# Designing a minibinder against a Burkholderiales DNA-binding protein

The target is a DNA-binding protein from Burkholderiales, or possibly one domain of it.

Target sequence: MPNTTAHPALPVAKYLLERYGPLMHGRELWSTLGYVSAQAFRSAVRKGTVPIGTFTIESRRGRFAKTLDVAAWLSSLDSSDEATGSMEPVLEKTMPP

Starting binder: SLSPSEKAVVMFANLFIKEKDFAFARKMLSQTLDEAKRDGDEDMQRVIYALMRKVERKEKEAQ

A model of the two together, with the target as the first chain:
């Protein structure tokens, strides 16, 4: 049996990446972030209160976010300070000065 | 220091490595690399290449 329960963020990230690819937009984006409508989402964007980075892409309609940022944010809701602050990059340990 | 998006990529790559899902780790890193190249994001590219080397090393260790 696994001695460590798989990190709950892993199935979320896999699901979102398989379903939406590397970028999310439209209804899937704002509903996953917990907004009840496109208007609520647009208002949050104007106010700067969206919890992850969002952006536009030239020649494409709508606002986008990176799927992995969405997944990371969702996992932070279960242990909000732990997920974002405790997952230090292994690169620091494996990258000599 | 790493940006929030770089931290997310590192976190998920390490989680997939821990679960030994090397194929998915590579798929995720390849997709993210394509985006970083399109955006001209050299810092993200460096992070991704380091993680790709780590995936390769960890997969060989697991064989």

All structures and binding changes here are computed predictions, not laboratory measurements.

## The first two helices and their connecting loop

Problem: What happens with leucine in place of Phe12, on the binder's first helix?

Solution: The mutation is predicted to weaken binding greatly. Phe12 rests against the target's Ala9, Ala13, Leu68, Ala71 and Ala72, whereas the leucine variant cannot be placed on the target with confidence. The small alanine side chains probably leave a surface that matches a flat phenyl ring, so hydrophobicity alone is not enough.

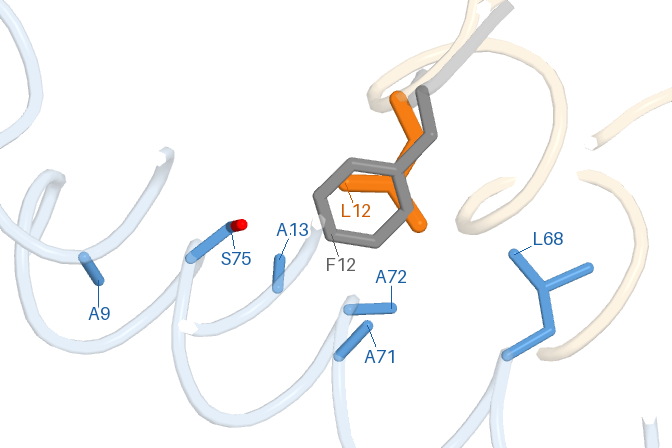
Leucine in place of Phe12 near target Ala9, Ala13, Leu68, Ala71 and Ala72, with the old side chain gray, the new one orange and target residues blue. The close-ups each come from a single predicted structure, whose polar contacts are dashed; only those that persist from model to model count as bonds in the text.

Problem: How does the binder fare with tyrosine in place of Phe24, on its second helix?

Solution: The modelled interface deteriorates sharply. Phe24 touches the target's Lys14, Leu17 and Glu18. Tyrosine adds a hydrogen bond to Glu18 but loses Leu17. The binder also shifts, separating its Met11 from target Met87 and its Phe12 from target Ala9. Accommodating the hydroxyl seems to cost more in packing than the hydrogen bond returns.

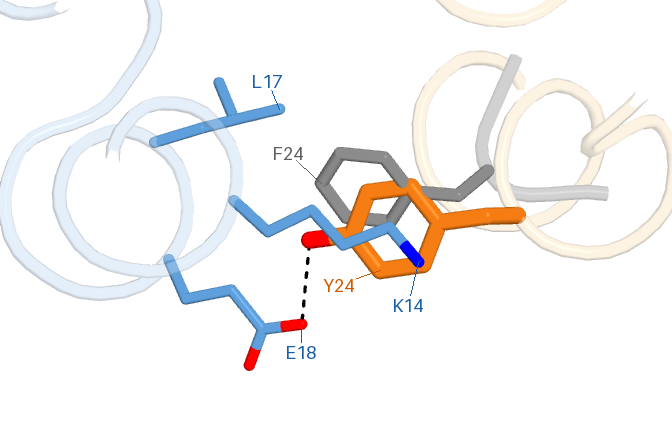
Tyrosine in place of Phe24, with target Lys14, Leu17 and Glu18.

Problem: What does methionine in place of Glu35 do, farther along the binder's second helix?

Solution: Predicted binding is about the same, and the working design keeps Glu35. The glutamate lies against target Pro22 and Leu23, while methionine finds no lasting contact in a shifted pose. This suggests that those contacts contribute little.

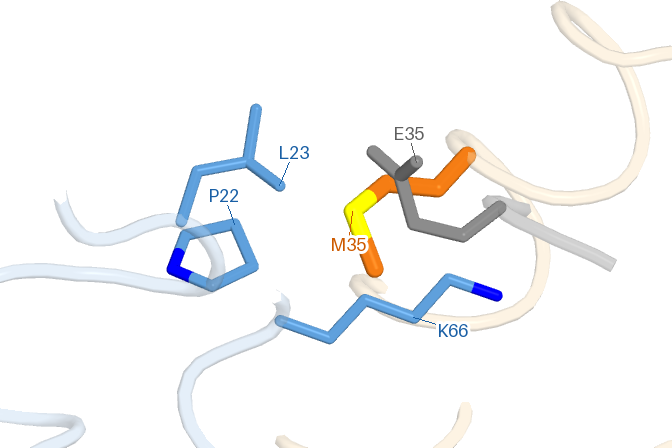
Methionine in place of Glu35, with target Pro22, Leu23 and Lys66.

Problem: What follows from phenylalanine in place of Asp21, in the loop between these binder helices?

Solution: This is expected to reduce affinity severely. Asp21 forms a salt bridge with target Lys14, and with phenylalanine no reliable bound arrangement emerges. An uncharged ring cannot replace that charge pairing, and it may also suit the turn less well than aspartate.

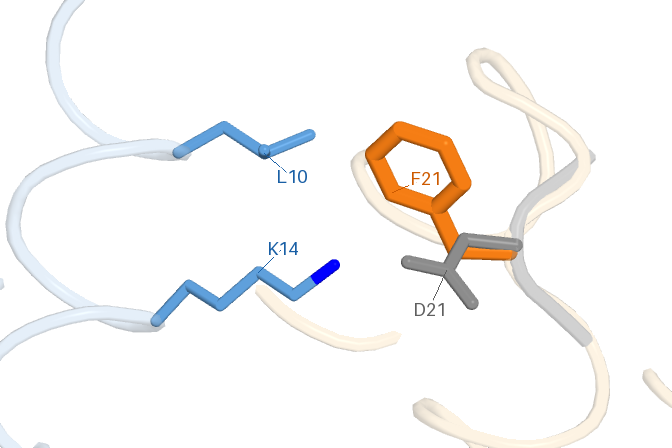
Phenylalanine in place of Asp21, laid onto the earlier pose beside target Leu10 and Lys14.

Problem: What is the effect of asparagine in place of Phe16, on the binder's first helix?

Solution: The predicted effect is strongly negative. Phe16 sits against target Leu10, but the asparagine variant has no dependable placement. A short polar amide is probably a poor substitute for a ring covering a nonpolar side chain.

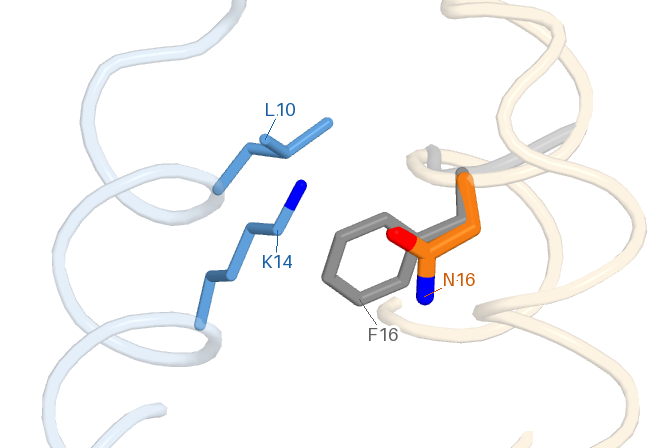
Asparagine in place of Phe16, laid onto the earlier pose beside target Leu10 and Lys14.

Problem: How does isoleucine in place of Val9, earlier in the same binder helix, compare?

Solution: It is inferior by the score, so valine stays. Val9 only grazes target Leu68. Isoleucine, one carbon larger, makes fuller contact with it, and the pose shifts. The added bulk may nudge the helix away from its preferred seat, so gaining a contact need not help the whole interface.

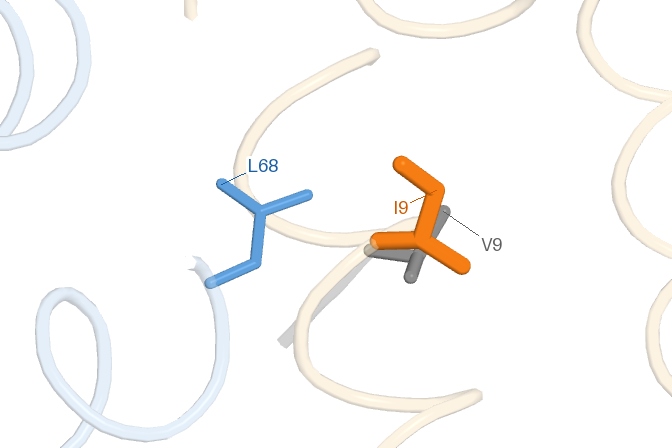
Isoleucine in place of Val9, with target Leu68.

## The later turns of the second helix

Problem: What comes of lysine in place of Arg38, toward the end of the binder's second helix?

Solution: The modelled interface improves, and Lys38 enters the working design. Neither residue keeps a steady hold on the target, and both are positively charged. The pose shifts, but the contacts do not explain the gain.

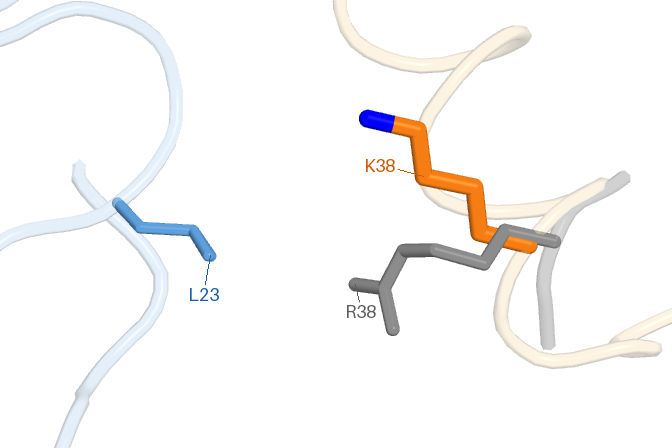
Lysine in place of Arg38, with target Leu23.

Problem: What happens with methionine in place of Gln31, midway along that binder helix?

Solution: The mutation is expected to enhance affinity, and the working design now carries Met31 alongside Lys38. Glutamine only brushes target Leu17 and Pro22, whereas methionine settles against Leu17, Gly21 and Pro22. Its flexible, nonpolar side chain probably suits this largely hydrophobic patch, where a target helix meets a loop, better than an amide that needs hydrogen-bond partners.

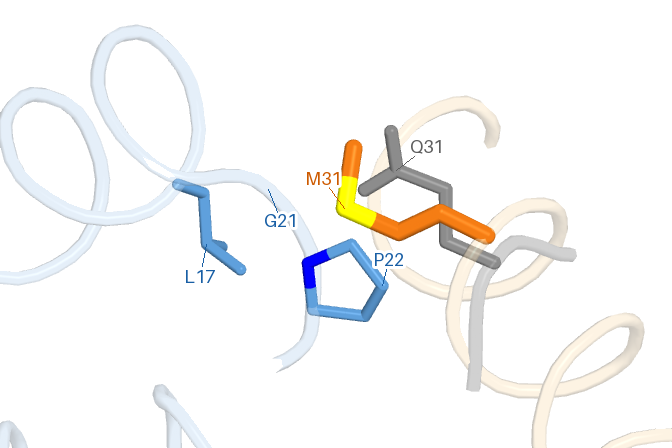
Methionine in place of Gln31, with target Leu17, Gly21 and Pro22.

## The first helix and the surrounding surfaces

Problem: How does the working design respond to alanine in place of Glu19, late in its first helix?

Solution: Binding is predicted to weaken markedly. Both residues touch target Leu10, yet the alanine variant adopts a different pose. That contact does not account for the loss, although removing the acidic group may change which orientation the binder favors.

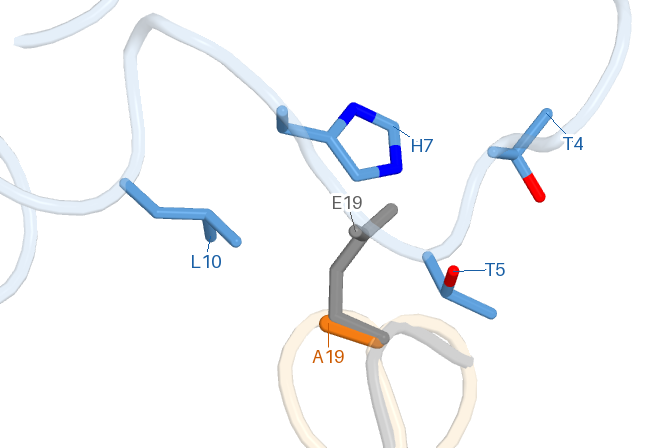
Alanine in place of Glu19, with the old binder laid onto the new pose near target Thr4, Thr5, His7 and Leu10.

Problem: What does aspartate in place of Glu56 do, on the binder's third helix?

Solution: The predicted effect is neutral, and Glu56 is retained. Neither side chain has a persistent contact with the target. Shortening an acid away from the interface, with its charge intact, presumably changes little that the target encounters.

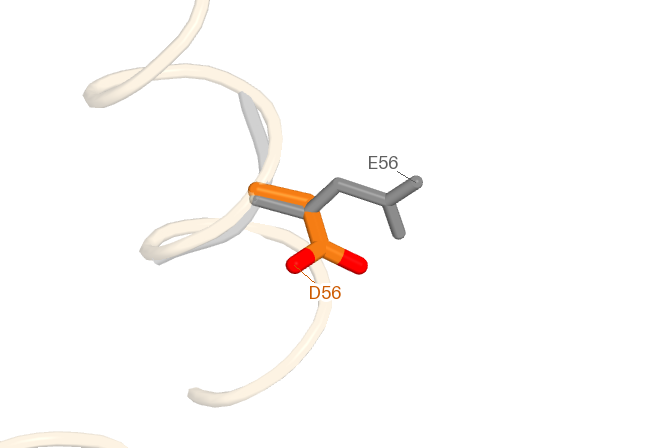
Aspartate in place of Glu56, with no target residue near enough to be drawn.

Problem: What about aspartate in place of Phe16, back on the binder's first helix?

Solution: The variant is far inferior by the score. In the working design, Phe16 lies against both Leu10 and Lys14 of the target, and with aspartate the binder's placement becomes uncertain. An acid could in principle pair with the lysine, but this trial and the asparagine one both suggest that the site needs a large nonpolar surface.

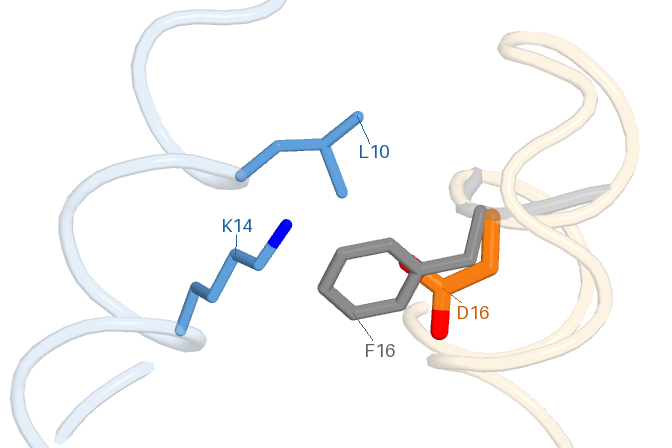
Aspartate in place of Phe16, laid onto the earlier pose beside target Leu10 and Lys14.

Problem: How does leucine in place of Glu35 fare on the binder's second helix?

Solution: Expected affinity hardly moves, so the mutation is not carried forward. Leucine touches target Pro22 and Leu23, just as glutamate does. Together with the methionine trial here, this implies a tolerant position that neither requires a charge nor rewards extra hydrophobicity.

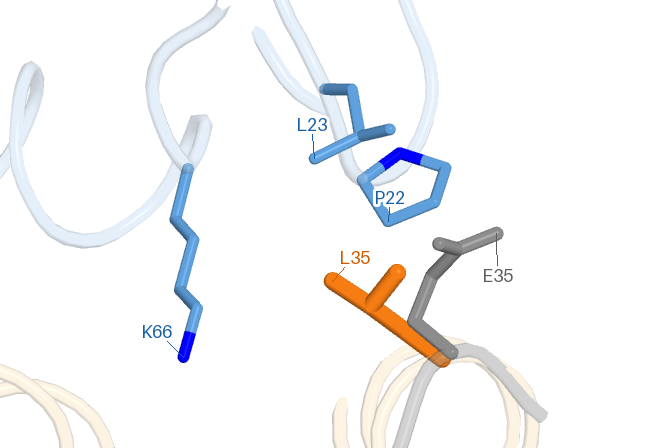
Leucine in place of Glu35, with target Pro22, Leu23 and Lys66.

Problem: What is the effect of aspartate in place of Glu19, on the binder's first helix?

Solution: The modelled interface holds about level, and the working design keeps glutamate. Aspartate preserves the contact with target Leu10 despite being one carbon shorter. Since alanine also touches Leu10 but fares much worse, the carboxylate seems more important than the exact length.

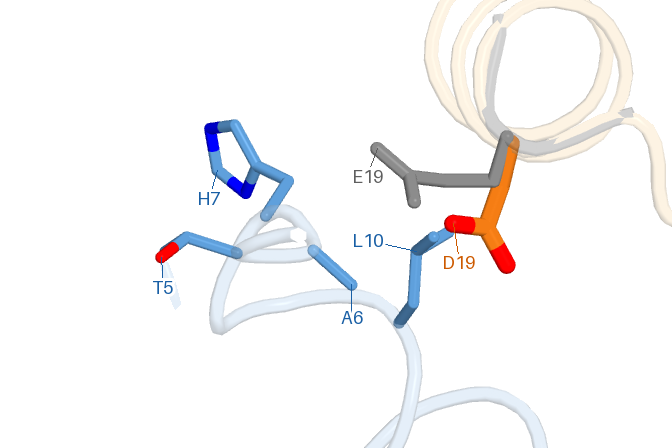
Aspartate in place of Glu19, with target Thr5, Ala6, His7 and Leu10.

Problem: What results from phenylalanine in place of Lys18, the neighboring binder residue?

Solution: The two designs are comparable by the score, and Lys18 stays. Neither the lysine nor the ring engages the target consistently. Even on a helix central to the interface, a large hydrophobic group apparently adds nothing without a surface to rest on.

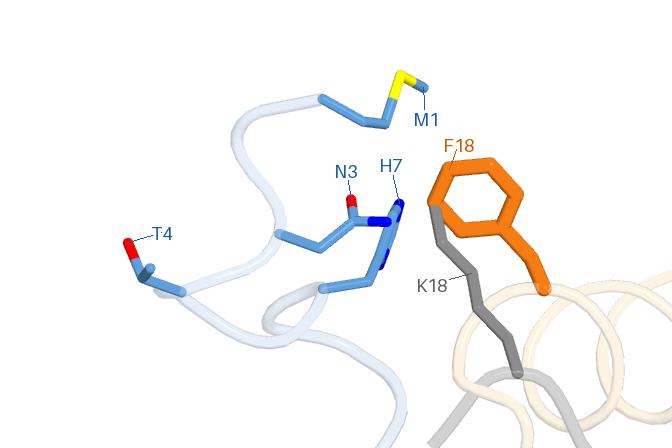
Phenylalanine in place of Lys18, with target Met1, Asn3, Thr4 and His7.

Problem: What happens with methionine in place of Glu19, on the same binder helix?

Solution: The mutation is expected to reduce affinity substantially. Methionine keeps the contact with target Leu10 and adds His7, but the binder sits in a different pose. Alanine and methionine differ greatly in reach, and both lack the charge that aspartate preserves. An acid therefore appears to matter here, although the contacts reveal no charged partner for it.

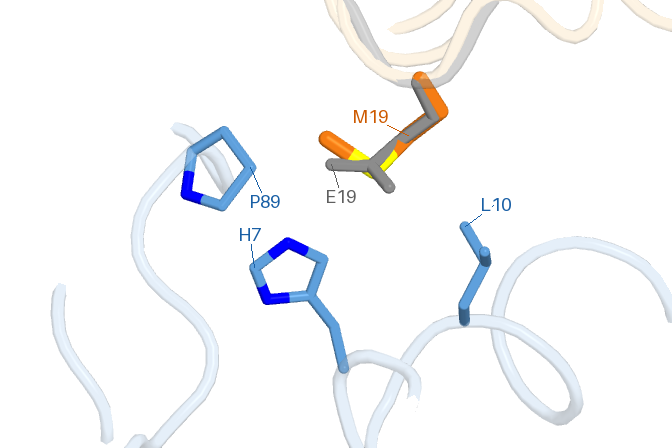
Methionine in place of Glu19, with the old binder laid onto the new pose near target His7, Leu10 and Pro89.

Problem: How does the binder fare with tryptophan in place of Phe12, on its first helix?

Solution: The modelled interface deteriorates badly, and phenylalanine remains. Of the target residues around Phe12, tryptophan keeps only Leu68, leaving Ala9, Ala13, Ala71 and Ala72 for Leu17 and Pro22 as the binder takes a different pose. The double ring is probably too large for the original site. With leucine also disfavored, this position seems to demand a close match in size and shape.

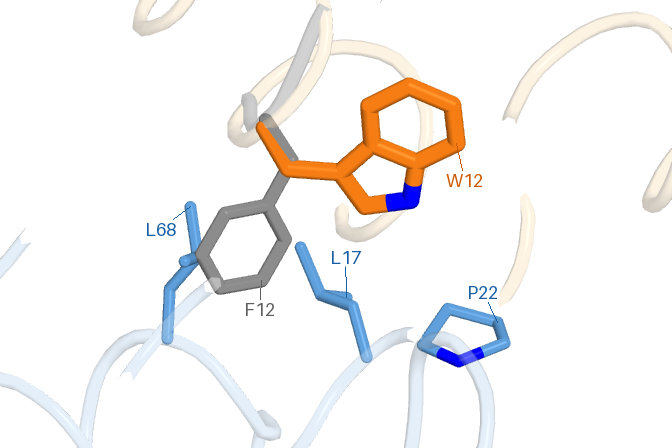
Tryptophan in place of Phe12, with the old binder laid onto the new pose near target Leu17, Pro22 and Leu68.

## The whole interface

The best design carries methionine in place of Gln31 and lysine in place of Arg38. It is predicted to bind far better than the starting design, and its interface is modelled with confidence.

Final binder: SLSPSEKAVVMFANLFIKEKDFAFARKMLSMTLDEAKKDGDEDMQRVIYALMRKVERKEKEAQ

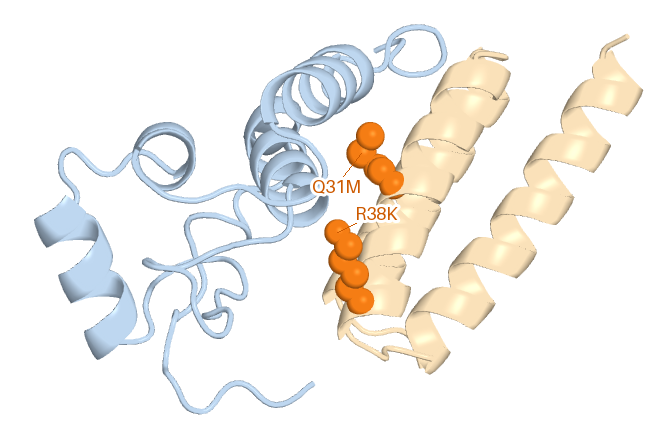
The final complex, with the target pale blue, the binder pale orange and the binder's Met31 and Lys38 side chains as orange spheres.

The predictions favor a hydrophobic face across the binder's first two helices, built around three phenylalanines. Phe12 fits the target's alanine-rich patch beside Leu68, Phe16 covers target Leu10 and Lys14, and Phe24 meets target Lys14, Leu17 and Glu18. Binder Met31 extends this face toward target Gly21 and Pro22. The binder's Ala8, Met11, Leu15 and Met28 add packing, and its Ser5 hydrogen-bonds to target Asp69, although no trial tests these residues.

The predictions also favor aspartate at binder position 21, paired with target Lys14, and either acid at position 19. Lysine is preferred to arginine at 38 for no evident reason, while binder positions 18, 35 and 56 tolerate the mutations tried. The changes to avoid, according to the models, are resizing the three phenylalanines or making them polar, removing the acids at 19 and 21, and enlarging Val9 to isoleucine. A new contact is not by itself a predicted gain, especially when the binder moves as it forms.